The target is L-rhamnose mutarotase from a Christensenellaceae bacterium: MKKRYCFVIEINEDQMEDYVALHKNPWPETLKGLKDAGADELVIYRYKNFSILFYECEDINKVYKLWGANETCPKWNERLKNAYKISPKIDGSGDVETLEKIFDLNQQLAGKLEPY

The starting binder is an antibody Fv: VH: DVQLQESGPSLVKPSQTLSLTCSVTGDSIENLFWSWIRKFPGNRLEYMGYVIGNEGSNYNPSLKSRISITRDTSKNQYYLDLNSVTTEDTATYYCANNNLDYWGQGTLVTVSA VL: DIVLTQSPATLSVTPGNSVSLSCRASQSVSLALHWYQQKSHESPRLLIKFAEYLESGIPSRFSGSGSGTDFTLSINSVETEDFGMYFCQQNYKSGITFGGGTKLEIK

Here is the predicted structure of the unmutated complex.
């Protein structure tokens, strides 16, 4: 069953434009690695110096574990190492900290809001 | 479910271009990676490369100067072109999706004079 | 390129017995090792992805283990439909490679 996850990463102000440009023209290998790892959807929004990531997948921790098993993962992380104000734990080494879901129209219509 | 079907010639002469078509049903090829793999006599499998968007990519280095993988989203088809073939290119050719969990039936292509 | 060496090349087994097939990588592929079955006149069929995750519709008698360089596919209580070729495949590097295969045949 597909779930919805959201989390936020703060980007250093002087790196934000490079971060945005990279995500608008990403490496094909990163796209393939994320799809292989089970990311059904990943949409990223920018708000000021924050990157807001929205996933649809069965298990976000599994996605990052399996993405971490791709050689492109450390290369992508190295490319972005100076972008993150606080380095996120998205390499499969720990639980991914996601935002609390507080509303889901279709789940509410079906009678209950699920955590994801 | 996704279904893939290879089509093209079964016999190609040396030095010619081998051209194959993969027809995909049950999913759109527009936003996914689509692969070609071949199996030589003697059961050796070789990954050839994939297409995403309008560009072939991840070509096997042994084929890089001879291979082109392209697509036509209006026909939901993608293509393999392998130039300057030799008898060593005789193999069963498969198309497959991104995760290599959906494969075509395979088509045997023989390269001989 | 990452070379995947499968052993044994041929494995003869009586139905009902259990077997293990080995795949060894020339360098670490982390968890990015996948197993396929190919029967005569059929296309490869994905059994296990990322070393241990059984694909939907694959019988639970199949299992996988390993990480890094040493991987095992296990079949508990082999059935007659299980005979055929088994291949491992890595996608740790963008240069995707397959192993040479193990033929599972009736003893």

The site is mostly helical. One stretch of the target presents L31, K32, K35 and D36, and another presents K62, K65, L66 and A69 before running into a loop at N70 and E71. VH lies against the first stretch, while VL covers the second and reaches across to D36. Binder residues carry a VH or VL prefix here, and unprefixed residues are the target's. Numbering is sequential along each chain and follows no antibody scheme. All structures and binding effects described here are computed, and none has been measured.

The first trial is VL A32L, at a CDR-L1 alanine that only grazes A69. It underperforms the starting design in silico by a wide margin. The variant cannot be placed on the target reliably, which suggests that the alanine's light contact does not mean there is room for a leucine.

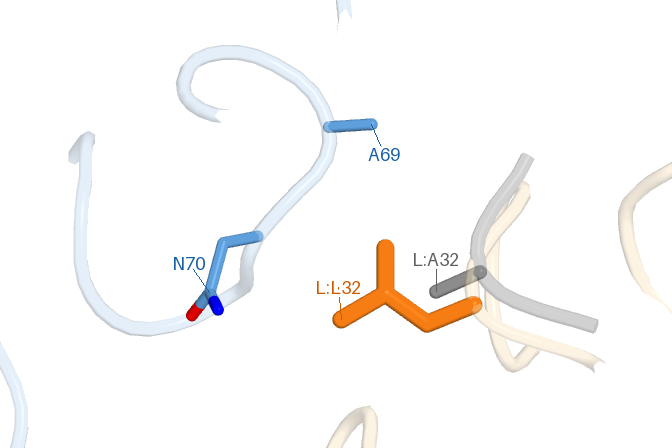
VL A32L beside target A69 and N70, with the old side chain in gray, the new one in orange and target residues in blue. Throughout, dashed lines are the polar contacts of just the one model drawn; the text counts only contacts that most of the models share.

VL E52D shortens a CDR-L2 glutamate that forms a salt bridge with K65. The mutation is expected to hurt badly, and it leaves the binding mode uncertain. Aspartate keeps the charge but is one methylene shorter, so the carboxylate may no longer reach the lysine.

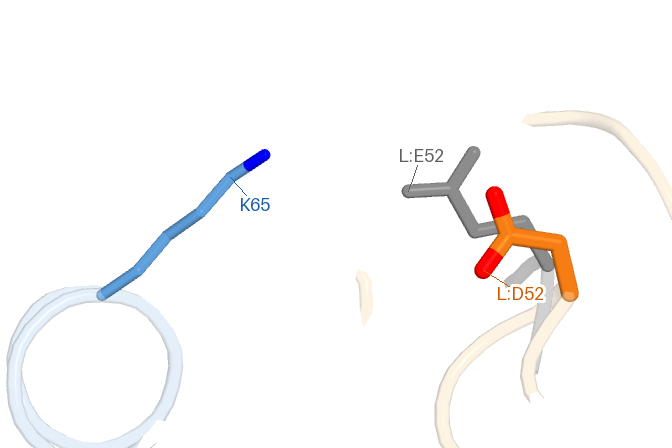
VL E52D with target K65.

VL A32V returns to the alanine at the edge of A69. It too falls far short in silico, with no dependable model of the complex. Valine adds just two methyl groups, so taken with leucine it points to a tight space that suits a very small side chain.

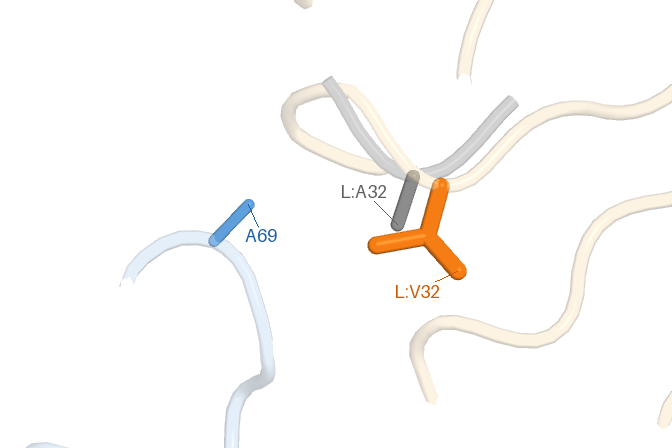
VL A32V with target A69.

In CDR-L2, VL F50M replaces a phenylalanine that rests against D36 and L66, bridging the two helical stretches. The change is expected to hurt severely, and no clear docking emerges. Methionine is hydrophobic too, but its flexible chain probably cannot stand in for a flat, rigid ring.

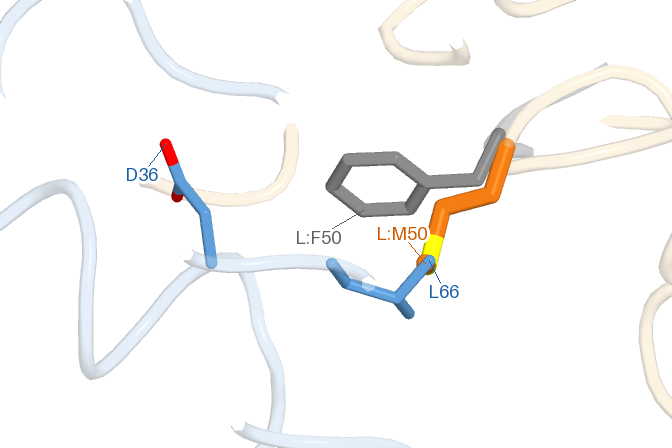
VL F50M, laid onto the earlier design's pose, with target D36 and L66.

VH N98W alters a CDR-H3 asparagine that hydrogen bonds to K32 and D36 and makes a further backbone hydrogen bond with K32. This variant underperforms the starting design in silico, and its position on the target is unsettled. A bulky indole is unlikely to reproduce the bonds of a small amide that can both donate and accept.

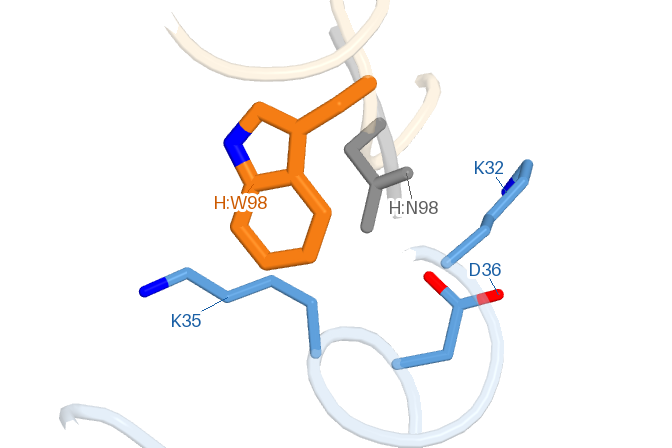
VH N98W with target K32, K35 and D36.

Next comes VH L32E, at a CDR-H1 leucine that just brushes K35. It outperforms the starting design in silico and is carried forward as the current lead. The glutamate forms a salt bridge with K35, while the backbone hydrogen bond between VH N98 and K32 is lost. Giving the lysine a charged partner apparently outweighs that loss.

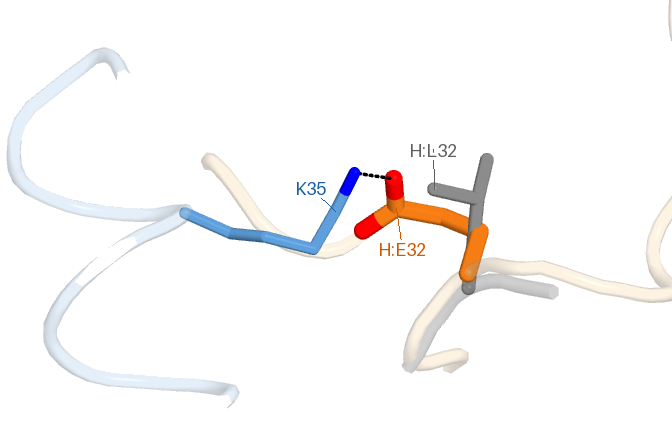
VH L32E with target K35.

VL L31I swaps a CDR-L1 leucine lying along K65 for its isomer. The computed result is about level with the current lead, so leucine stays. Isoleucine sits against A69 instead, and one modest nonpolar contact seems to be worth about as much as the other.

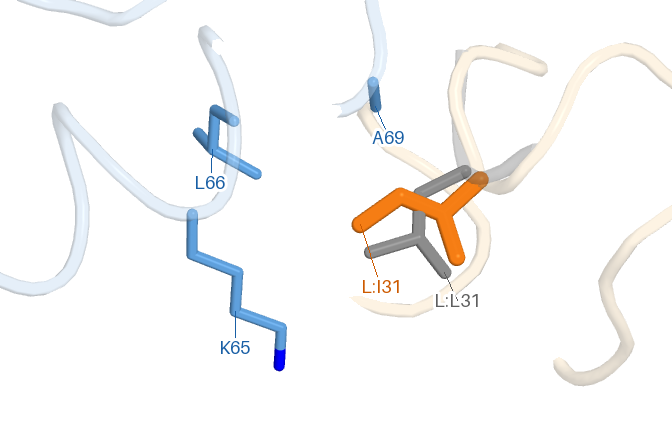
VL L31I with target K65, L66 and A69.

VL F50N puts a small polar residue in place of the ring between D36 and L66. In silico it underperforms the current lead by a long way. The asparagine still touches L66 but not D36. Elsewhere, VL L31 loses its contact with K65, and VL Y92 loses its backbone hydrogen bond with E71. Considered alongside the methionine variant, this suggests that the ring helps seat the whole of VL.

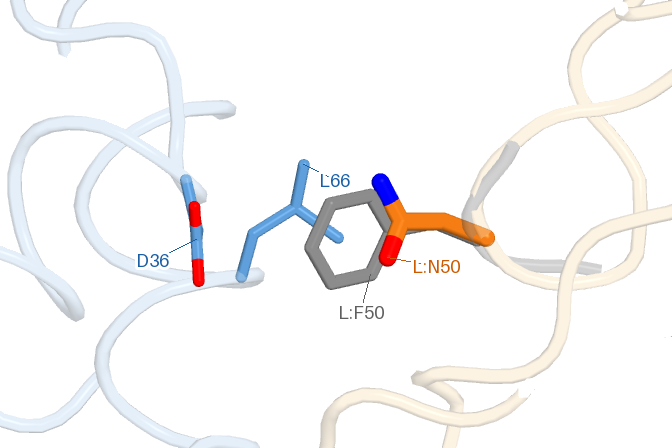
VL F50N with target D36 and L66.

VH I52M changes a CDR-H2 isoleucine that has no consistent contact with the target. It is expected neither to help nor to hurt appreciably, and it is not kept. The methionine does reach P28, but a flexible side chain touching the rim of the site may gain too little to matter.

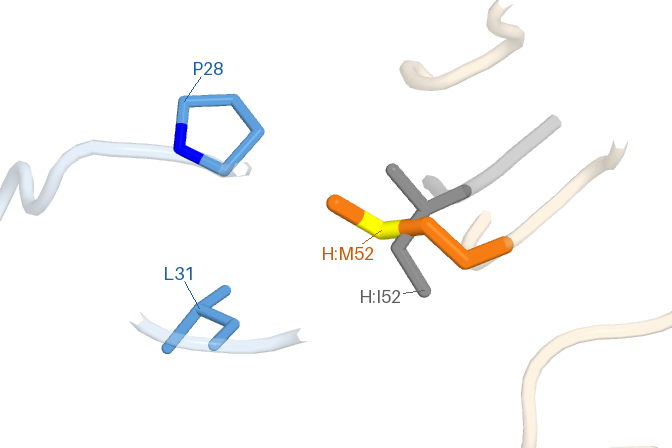
VH I52M with target P28 and L31.

In CDR-L3, VL N91H replaces an asparagine that hydrogen bonds to D36 in the starting design. The mutation is expected to hurt greatly, and the complex can no longer be modelled with confidence. Histidine can also donate a hydrogen bond, so the likelier problem is the size and shape of its ring in this spot.

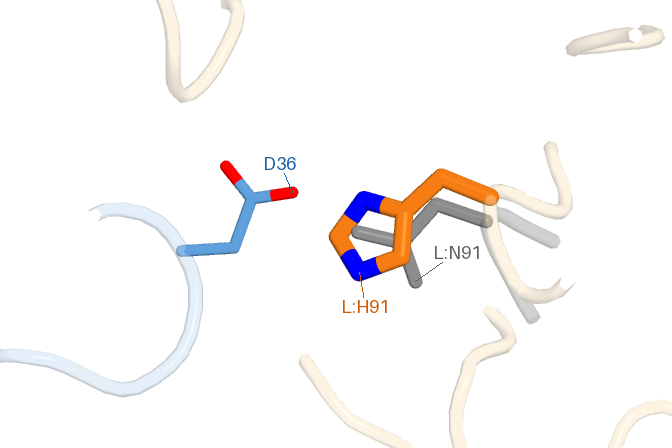
VL N91H with target D36.

VL Y53Q removes a CDR-L2 tyrosine that, in the starting design, leans on K62 and hydrogen bonds to K65. The variant trails the current lead heavily in silico and has no well-defined placement. Glutamine offers hydrogen bonding but lacks the aromatic face that a lysine side chain can lie against, which may be what counts here.

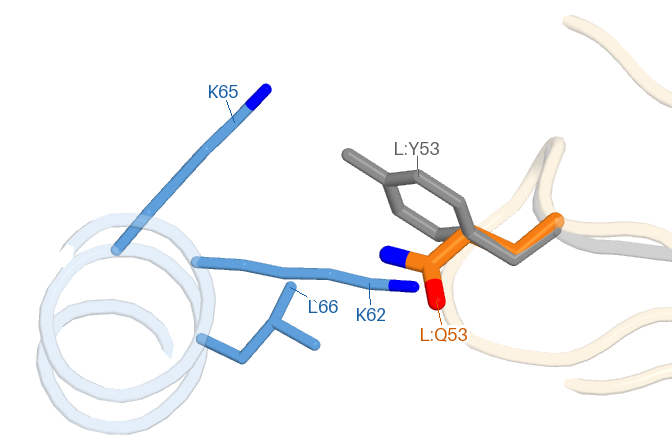
VL Y53Q, laid onto the earlier design's pose, with target K62, K65 and L66.

VL S30R lengthens a CDR-L1 serine that sits against A69. It strongly underperforms in silico. Yet the arginine keeps the A69 contact and adds a hydrogen bond to the backbone of G68, so the contacts do not explain the result. Extra positive charge near a lysine-rich helix is one possible cost.

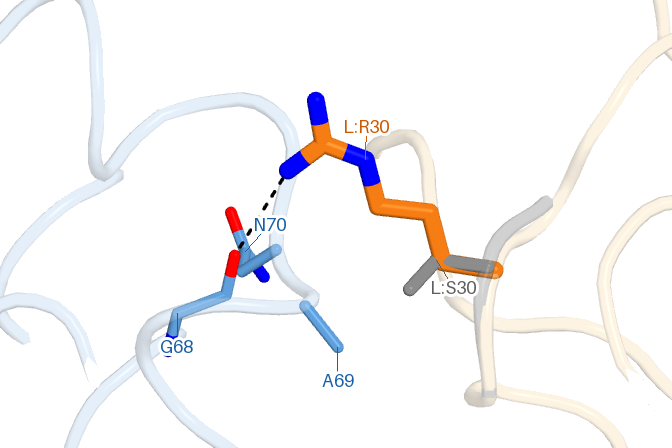
VL S30R with target G68, A69 and N70.

VL K93N changes a CDR-L3 lysine that lies against E71 without forming a salt bridge. This mutation is expected to help, and it joins VH L32E in the current lead. The asparagine touches E71 just as the lysine did, so no new contact accounts for the gain. A shorter, neutral side chain may simply cost less to hold in place.

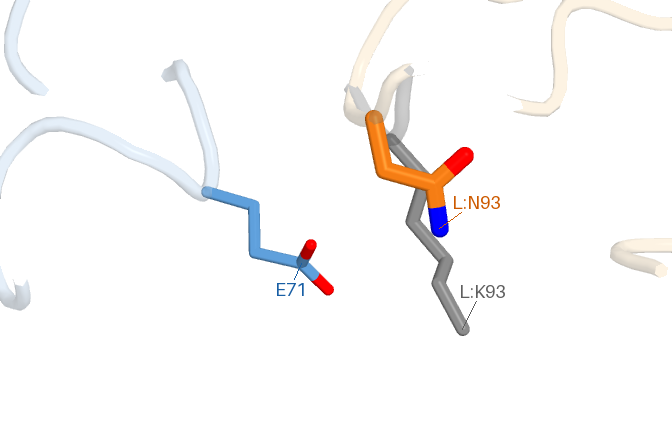
VL K93N with target E71.

VH F33E introduces an acid where a CDR-H1 phenylalanine covers L31 and K32. The result underperforms the current lead sharply in silico, and no trustworthy binding mode is found. Although a lysine is close by, the ring probably works by shielding the leucine and the hydrocarbon part of K32, which a carboxylate does poorly.

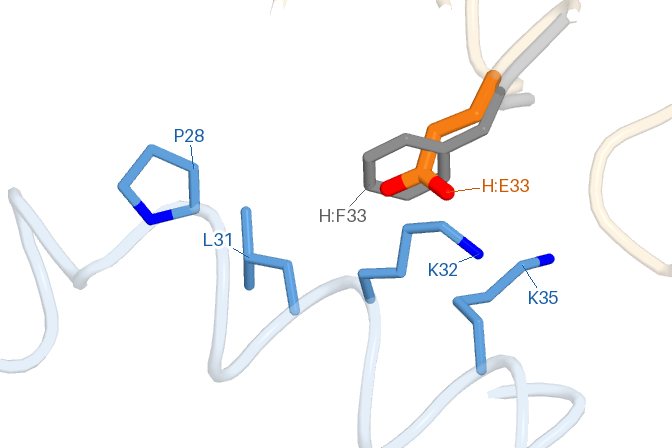
VH F33E, laid onto the earlier design's pose, with target P28, L31, K32 and K35.

VH N98E puts a glutamate at the asparagine that still hydrogen bonds to K32 and D36. It is expected to hurt a great deal, and the Fv again has no reliable placement. Glutamate could pair with K32, but it would likely repel D36 and has no side-chain donor to offer it. Both this and the tryptophan variant suggest that a compact, neutral amide suits the spot between the two opposite charges.

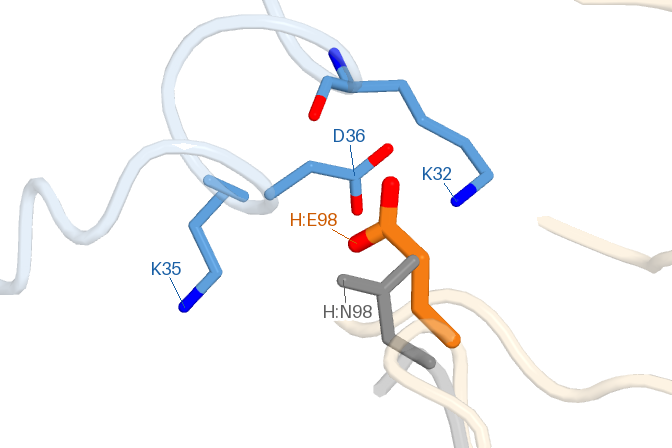
VH N98E, laid onto the earlier design's pose, with target K32, K35 and D36.

The best design overall carries VH L32E and VL K93N. It far outperforms the starting design in silico, though its modelled interface is only moderately confident.

Its sequence is: VH: DVQLQESGPSLVKPSQTLSLTCSVTGDSIENEFWSWIRKFPGNRLEYMGYVIGNEGSNYNPSLKSRISITRDTSKNQYYLDLNSVTTEDTATYYCANNNLDYWGQGTLVTVSA VL: DIVLTQSPATLSVTPGNSVSLSCRASQSVSLALHWYQQKSHESPRLLIKFAEYLESGIPSRFSGSGSGTDFTLSINSVETEDFGMYFCQQNYNSGITFGGGTKLEIK

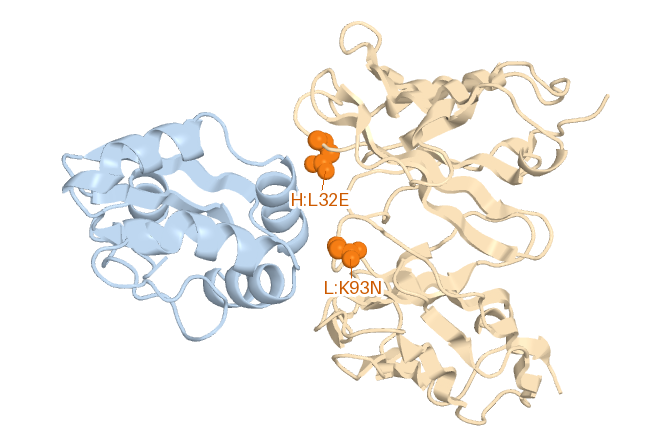
The whole final complex, with the target in pale blue, the binder in pale orange and the side chains that differ from the start as orange spheres.

Against this target, the predictions favor aromatic rings on the nonpolar parts of the helices. VH F33 covers L31 and K32, VL F50 spans D36 and L66, and VL Y53 lies against K62, and every replacement tried for these three is expected to hurt badly. VH Y50 on K32 and VL Y92 along A69 to E71 follow the same pattern, but neither was varied. The predictions also favor glutamates at VH 32 for K35 and at VL 52 for K65, where aspartate appears too short.

Near D36, asparagine is preferred at both VH 98 and VL 91. The hydrogen bond from VL N91 is absent from the final model, as is the one from VL Y53 to K65, so fit may matter more than those particular bonds. Beside A69 the preference is for small residues, alanine at VL 32 and serine at VL 30, and beside E71 it is for asparagine over lysine at VL 93. VL 31 and VH 52 each tolerate the one hydrophobic swap tried, with no predicted gain. The changes to avoid are added bulk at VL 30, VL 32, VL 91 or VH 98, loss of the interface rings, and an acid placed near a lysine when it would also face L31 or D36.